The target is a DUF6932 family protein from Rhodobacterales: MIRIKFDYAPILAPGRHNVSKSEFTRLFVTGRGPRRLELNFSLHKLMLELEALGILCEVWVNGSFACEKQSPSDVDVVVVVWHEVFVSLSNAAKDFLYTLQVPEEKYDGCIDAFLCVEYPKDHELYEYDNPEDWAQTFGSENSDEWLKGFAVLEIGTQS

The starting binder is a nanobody of 123 residues: QVQLVETGGGLVQAGGSLRLSCVASGGTFVPFEVGWFRQAPGKERDFVAGIYIFEDYTYYQDSVKGRFTISRDNAKNTVYLQMNSLKPEDTAVYYCKAVVKDLDGKDRRSRVWGRGTLVTVSS

Predicted complex (target, then binder):
């Protein structure tokens, strides 16, 4: 069977990479073509909305955007929110987080987002939704032949 | 492979009620979020209501708040949309959509749509 999709070389070494917004732009956007500029604009809108709603979280970026693909179709994102932060959020913030997973109407389809609520390891829901599963998923290509890094942008920390 | 089937659509007079069901089946999976959407003829598909399964948190489009209620029965892998005080403008094909984790494969998250059920509200 002929493969429909090729794996692309990762931009980051395997593992988690905390980056600033300026480092993110330098690594993934600058000099990499107009599609990445367009996608980065949508990612910036997502981050501004998270900040405006007071959502302390991490935005994890993976997929072809985190690889050497010149014109990715979207940015694969997980918004990771600590359980204690999540339970304290306003209804407006919770509503926004739940609507992230229906991307057809948000950001013109540029952002493919999921929500991960980070439960403590001894919490009954830990085995169903946790950042370690996401890190393992983000650390592999479609063929599972690659280990790769993913970028982490912190939202709502000190400024 | 997870499949969603909507039931409960039909013809109803304005002011009436219907309850839609979205039943999930197929394989071993974990559902995270289920949402209801609707598409009227010639219009784009619109969000109606959603529920995050584990937090039992619900949210609604403004036009249906107070009239529609989303709920779940985990024992039956079913999500309901109770639609009260129906208006002709609620006429649409209603779809459910779920965000699931397929436990039989690579444990990847994906989105699954149902095939839709028609709701017609006559004046």
């Amino acid at each position: 069977m002929i493969r429909i999709k090729f794996d692309y070389a990762p931009i980051l070494a395997p593992g988690r990479h905390n980056v600033s917004k300026s480092e993110f732009t330098r690594l993934f956007v600058t000099g990499r073509g107009p599609r990445r500029l367009e996608l980065n604009f949508s990612l910036h809108k997502l981050m501004l909305e998270l900040e405006a709603l007071g959502i302390l979280c991490e935005v994890w970026v993976n997929g072809s955007f985190a690889c050497e693909k010149q014109s990715p179709s979207d940015v694969d994102v997980v918004v990771v929110v600590w359980h204690e932060v999540f339970v304290s959020l306003s209804n407006a913030a919770k509503d926004f987080l739940y609507t992230l997973q229906v991307p057809e109407e948000k950001y013109d389809g540029c952002i493919d987002a999921f929500l991960c609520v980070e439960y403590p390891k001894d919490h009954e829901l830990y085995e169903y939704d946790n950042p370690e599963d996401w890190a393992q998923t983000f650390g592999s290509e479609n063929s599972d032949e690659w280990l790769k890094g993913f970028a982490v942008l912190e939202i709502g920390t000190q400024s | 492979q997870v499949q969603l089937v909507e039931t409960g659509g039909g013809l109803v007079q304005a002011g009436g009620s219907l309850r839609l069901s979205c039943v999930a089946s197929g394989g071993t999976f974990v559902p995270f979020e289920v949402g209801w959407f609707r598409q009227a003829p010639g219009k784009e598909r619109d969000f109606v209501a959603g529920i995050y399964i584990f937090e039992d948190y619900t949210y609604y489009q403004d036009s249906v708040k107070g009239r529609f209620t989303i709920s779940r029965d985990n024992a039956k892998n079913t999500v309901y949309l109770q639609m009260n005080s129906l208006k002709p403008e609620d006429t649409a094909v209603y779809y459910c959509k779920a965000v699931v984790k397929d436990l039989d494969g690579k444990d990847r998250r994906s989105r699954v749509w149902g095939r839709g059920t028609l709701v017609t509200v006559s004046s």

Every structure and outcome here is computed, and none comes from a binding experiment. Residues are numbered sequentially along each chain, without an antibody numbering scheme.

The site on the target spans helices, strands and loops. The helices supply the aromatics F86, Y98, Y128 and W134, along with K94, Q101 and D133. A strand carries D112, A113 and F114, and the loops add V102, E104, L125 and D129. Each mutant is built on the best design so far, the incumbent, and compared with it.

## Mutant 1: R108P

The binder's R108, in CDR3, only grazes target N142. Per the model, R108P probably enhances recognition of the target, and it becomes the incumbent.

The proline rests against target D133, W134 and T137, while binder K101 and L103 settle onto target Y128. Proline restricts the backbone, so it may hold the loop in a shape that suits this helix.

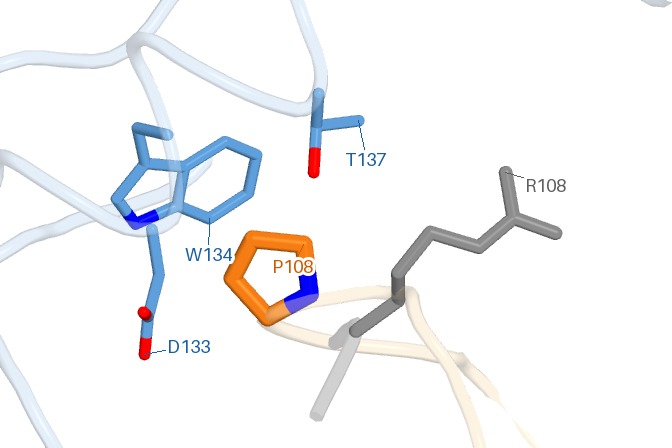
R108P beside target D133, W134 and T137, with the old binder laid onto the new pose, the old side chain gray, the new one orange and target residues blue. Each close-up shows one of several predicted models, with close polar atoms joined by dashes; only those that persist from model to model count as bonds in the text.

## Mutant 2: Y52F+F54Y+R111V

In CDR2, Y52 touches target Y98 and F54 touches target L125. In CDR3, R111 forms salt bridges with target E104 and D112, hydrogen-bonds to the backbone of Q101 and A113, and lies against F114. With Y52F+F54Y+R111V, the binder is predicted to grip the target worse.

F52 adds contact with target F86 and L115, and Y54 with target E124, but V111 keeps only target F114. Losing the arginine's polar network is a plausible cause, though the three mutations cannot be separated.

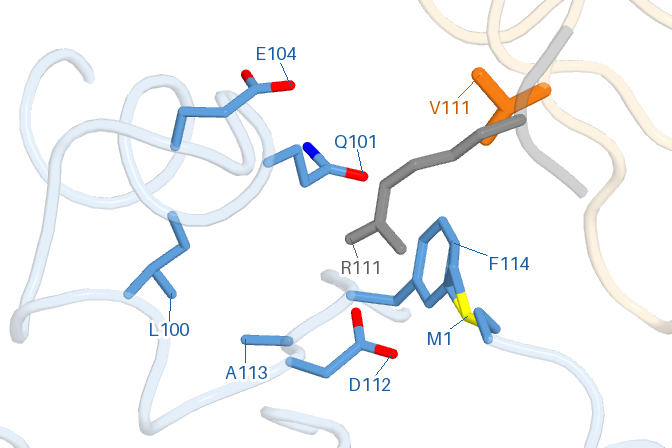
R111V among target Q101, E104, D112, A113 and F114.

## Mutant 3: E33Q

E33, in CDR1, sits against target Y98 and V102 and hydrogen-bonds to Q101. The predicted verdict on E33Q is a loss.

Glutamine keeps the contacts with target Y98 and Q101 but lets go of V102. That small difference does not clearly explain the result.

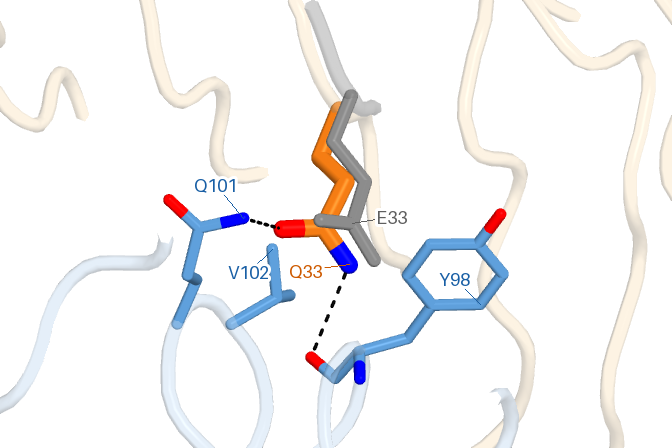
E33Q with target Y98, Q101 and V102.

## Mutant 4: V30F

V30, also in CDR1, leans on target Y128. What V30F does to predicted binding is essentially nothing, so valine stays.

The ring reaches target L125 as well as Y128. There seems to be room for a larger side chain here, but little reward for filling it.

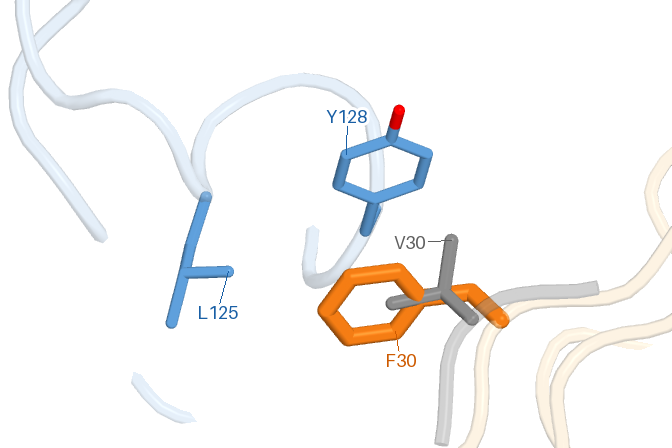
V30F next to target L125 and Y128.

## Mutant 5: E33Q+I53L+K101R

E33 contacts target Y98, Q101 and V102, while I53 in CDR2 has no lasting partner. K101 in CDR3 touches target Y128 and pairs with D133. The modelled affinity of E33Q+I53L+K101R appears far higher than the incumbent's, and all three mutations carry forward.

R101 keeps the lysine's contacts and adds a hydrogen bond to the backbone of target Y128. Q33 bonds to the backbone of target Y98, and binder Y59 to that of target V102, which binder K97 releases. L53 still makes no steady contact. Since E33Q alone is unfavorable, the gain may come from arginine's extra hydrogen-bond donors, an indirect effect of L53, or the combination.

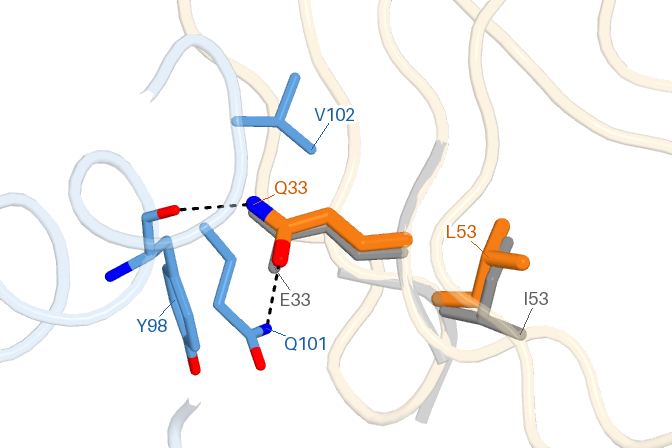
E33Q and I53L, shown with target Y98, Q101 and V102.

## Mutant 6: P31V+E55D

P31 in CDR1 has no consistent contact with the target. E55 in CDR2 touches target F86 and forms a salt bridge with K94. In predicted binding, P31V+E55D is improved, and it takes over as the incumbent.

D55 keeps the salt bridge and trades target F86 for packing and a hydrogen bond with Y98. Binder Y52 now reaches target F86. The shorter acid may fit this corner better, although V31, still off the interface, could help by changing its loop's shape.

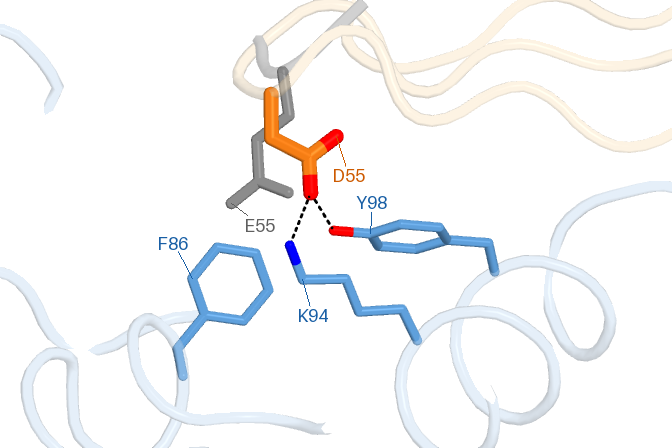
E55D among target F86, K94 and Y98.

## Mutant 7: F54M

F54 lies against target L125. According to the model, F54M probably leaves recognition intact, and the incumbent stands.

Methionine meets the same leucine, which suggests that this hydrophobic contact does not require a ring.

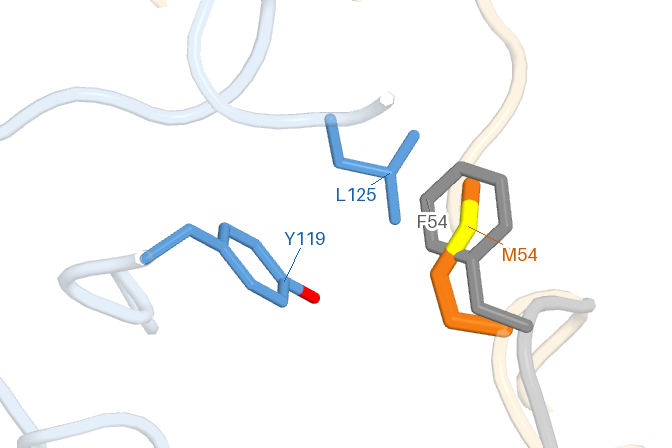
F54M near target Y119 and L125.

## Mutant 8: Y52F+D107G

Y52 sits against target F86 and Y98, and D107 in CDR3 just brushes target T137. With Y52F+D107G, the binder is expected to hold the target far less well.

F52 keeps target Y98 but loses F86, and G107 remains peripheral. New hydrogen bonds from binder Y57 and R101 do not compensate. The tyrosine hydroxyl may help position its ring, or glycine may loosen CDR3; the contacts do not settle which.

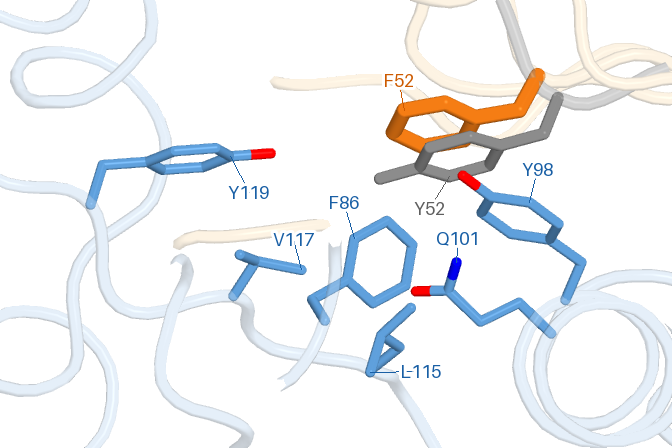
Y52F with surrounding target residues, including F86, Y98 and L115.

## Mutant 9: G35F+R111Y

G35 in CDR1 scarcely reaches target V102, while R111 ties together target Q101, E104, D112, A113 and F114. The computed verdict on G35F+R111Y is a large loss.

F35 meets target Q101, but Y111 only skims target F114, and binder Q33 loses contacts with target Y98, Q101 and V102. Tyrosine cannot replace the salt bridges, and the new bulk at position 35 may also crowd Q33.

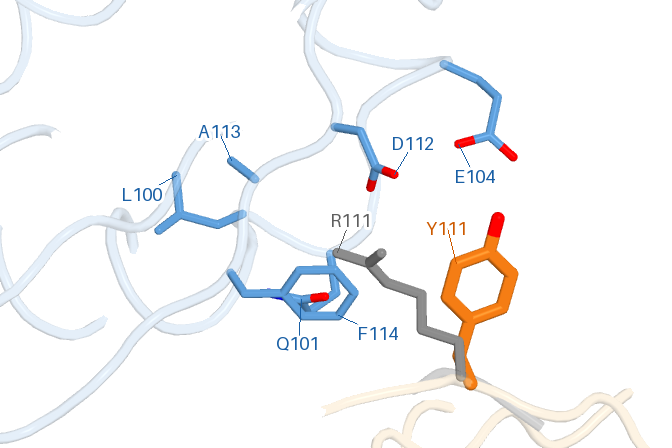
R111Y facing target Q101, E104, D112, A113 and F114.

## Mutant 10: S110T

S110, in CDR3, makes only glancing contact with target F114. What S110T changes in modelled binding is next to nothing, and serine is kept.

Threonine is just as marginal, so its extra methyl group probably has little to engage.

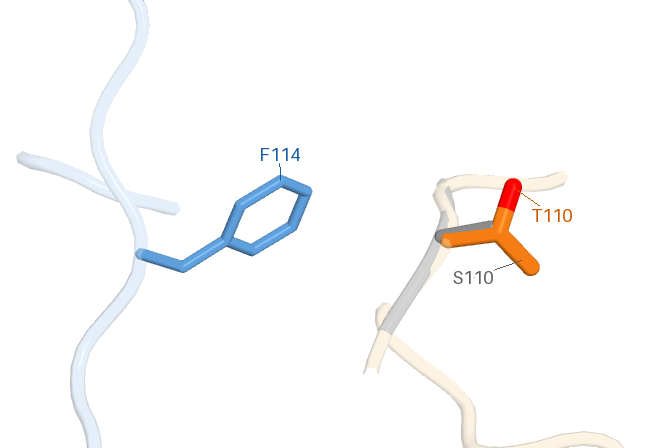
S110T beside target F114.

## Mutant 11: Y52D+R111T

Y52 rests on target F86 and Y98, and R111 bridges target E104 and D112 while bonding to the nearby backbone. The predicted affinity of Y52D+R111T looks far lower than the incumbent's.

D52 retains only target Y98, and T111 hardly reaches target Q101 and F114. Binder D55 also loses its salt bridge with target K94. Both mutations could hurt, since one puts a charge against an aromatic patch and the other takes a counter-charge away from an acidic one.

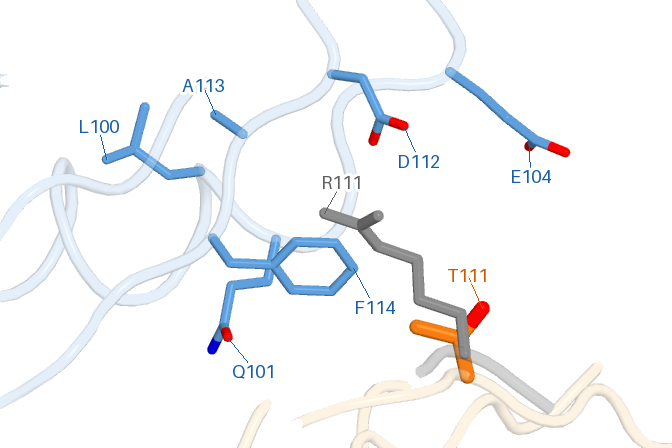
R111T with target Q101, E104, D112, A113 and F114.

## Mutant 12: Y52L+R101D

Y52 touches target F86 and Y98, while R101 engages target Y128 and pairs with D133. As for binding, Y52L+R101D is predicted to be severely impaired.

The model cannot place this binder reliably, so there are no new contacts to read. Repulsion between binder D101 and target D133 is a reasonable guess, and losing the ring at position 52 may add to it.

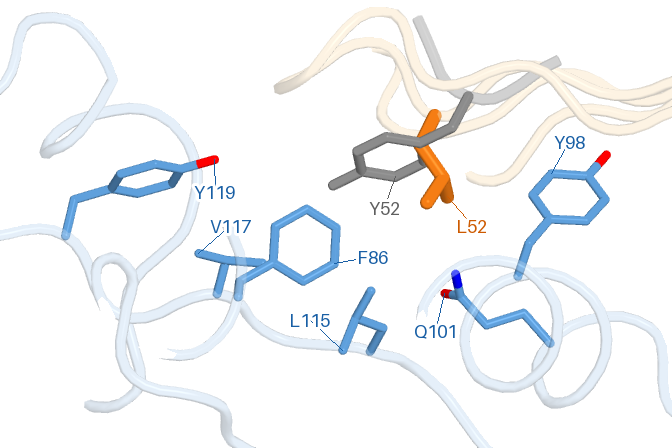
Y52L, drawn with target residues including F86, Y98 and L115.

## Mutant 13: R109L+R111G

R109, in CDR3, lies against target F114 and W134 and forms a salt bridge with D129. R111 also touches target F114 and pairs with E104 and D112. Per the model, R109L+R111G probably impairs recognition greatly.

No trustworthy pose emerges here either. Removing both positive charges likely spoils the match with this acidic surface, but the share due to R109 is unknown.

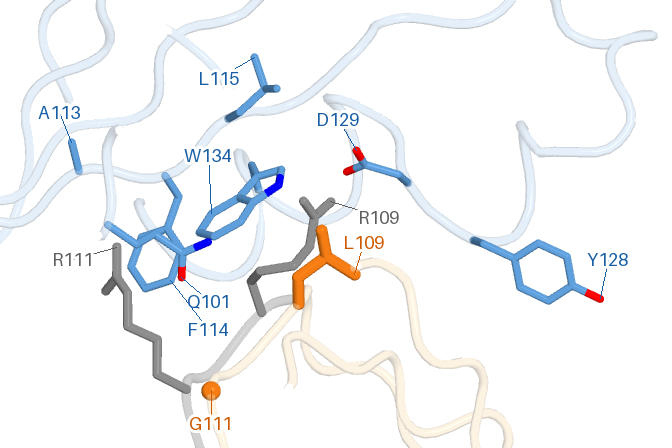
R109L and R111G with target Q101, A113, F114, D129 and W134.

## Mutant 14: R111N

R111, with its salt bridges to target E104 and D112 and its bonds to the backbone of Q101 and A113, now changes alone. With R111N, the binder's computed grip is far weaker.

Asparagine manages only a hydrogen bond to target Q101, and binder Q33, Y59 and V99 also lose contacts. This mutant isolates position 111, where arginine's reach and charge both appear to matter. That reading fits the losses in mutants carrying valine, tyrosine, threonine or glycine there.

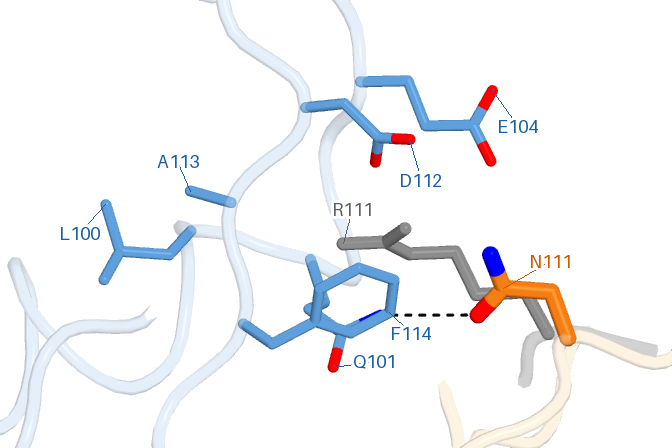
R111N amid target Q101, E104, D112, A113 and F114.

## Mutant 15: Y57W

Y57, in CDR2, lies along target N91, K94, D95 and Y98 and hydrogen-bonds to the backbone of N91. The predicted verdict on Y57W is neutral, so tyrosine stays.

Tryptophan covers target N91, K94 and Y98 but gives up D95 and the hydrogen bond. An aromatic face on this helix may count for more than that bond.

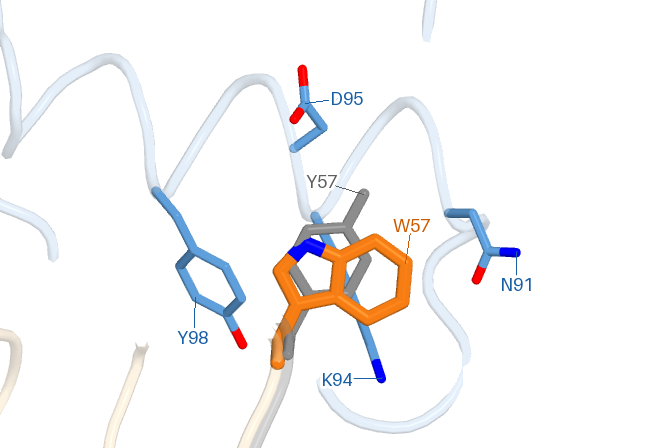
Y57W along target N91, K94, D95 and Y98.

## Mutant 16: Q33E+D55Y+S110W

Q33 contacts target Y98, Q101 and V102, including a bond to the Y98 backbone. D55 engages target K94 and Y98, and S110 grazes target F114. What Q33E+D55Y+S110W does to predicted binding is reduce it sharply.

E33 lacks the backbone bond, and Y55 gives up the salt bridge for contacts with target F86, V87 and Y119. W110 stays marginal, while binder Y59 and R101 lose some contacts. The missing polar interactions are likely contributors, though no single mutation can be blamed.

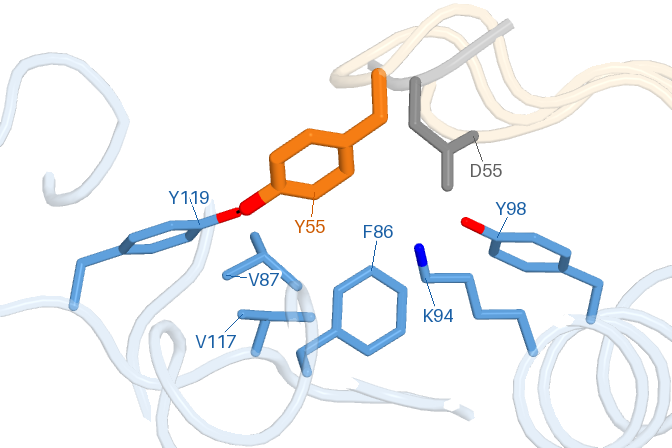
D55Y among target F86, V87, K94, Y98 and Y119.

## Mutant 17: Y57W+S110D

Y57 lines the target helix from N91 to Y98, and S110 sits at the fringe of target F114. The modelled affinity of Y57W+S110D seems about the same as the incumbent's, and neither mutation is adopted.

W57 touches target N91 and Y98, while D110 hardly engages the target. Position 110 probably tolerates the charge because it is so peripheral.

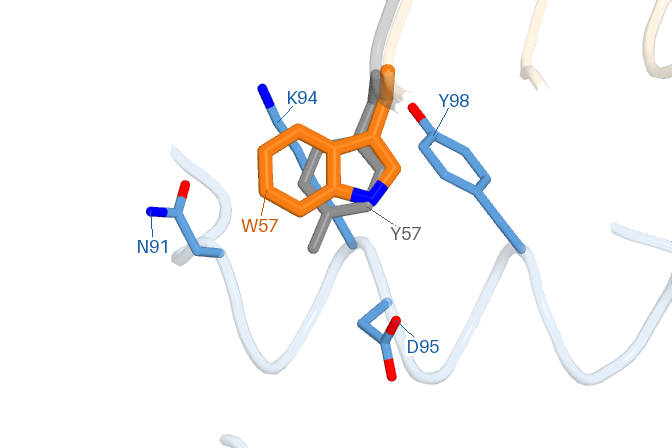
Y57W in the double mutant, with target N91, K94, D95 and Y98.

## The final design

The best design is mutant 6, which carries P31V+E33Q+I53L+E55D+K101R+R108P relative to the start: QVQLVETGGGLVQAGGSLRLSCVASGGTFVVFQVGWFRQAPGKERDFVAGIYLFDDYTYYQDSVKGRFTISRDNAKNTVYLQMNSLKPEDTAVYYCKAVVRDLDGKDPRSRVWGRGTLVTVSS

It is predicted to bind far better than the starting nanobody, and its interface is modelled with confidence.

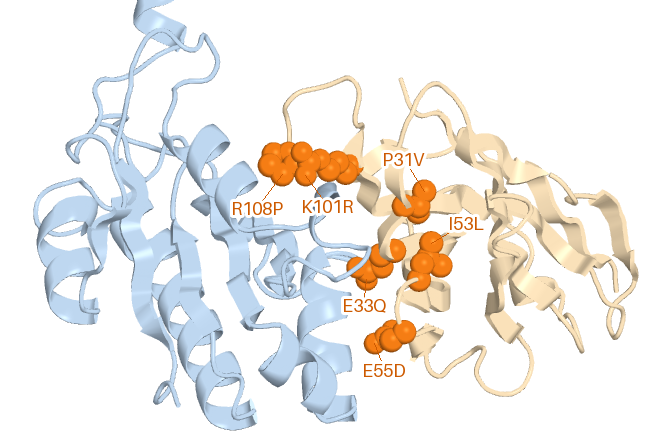
The whole final complex, with the target pale blue, the binder pale orange and the side chains that differ from the start as orange spheres.

## What this target wants

The predictions favor a CDR3 whose long, positive side chains pair with the target's acids while lying against its aromatics. Binder R111 is the clearest case, reaching target E104, D112, F114 and the nearby backbone. Binder R101 meets target D133 and Y128, and binder R109 meets target D129, F114 and W134, though both are tested only alongside other mutations. Proline is favored over arginine at binder position 108, against the target helix around W134.

Around target Y98, the predictions favor aromatics mixed with well-placed polar groups. The binder supplies Y52, Y59 and either tyrosine or tryptophan at 57, with D55 pairing with target K94. Binder Q33 bonds to the target backbone here, but is favored only together with L53 and R101.

There is some freedom at binder positions 30 (valine or phenylalanine), 54 (phenylalanine or methionine) and 110 (serine, threonine or aspartate). The predictions argue most firmly against replacing binder R111. On the less direct evidence of combined mutations, they also discourage replacing Y52, placing an acid at 101, and adding bulky rings at 35 or 55.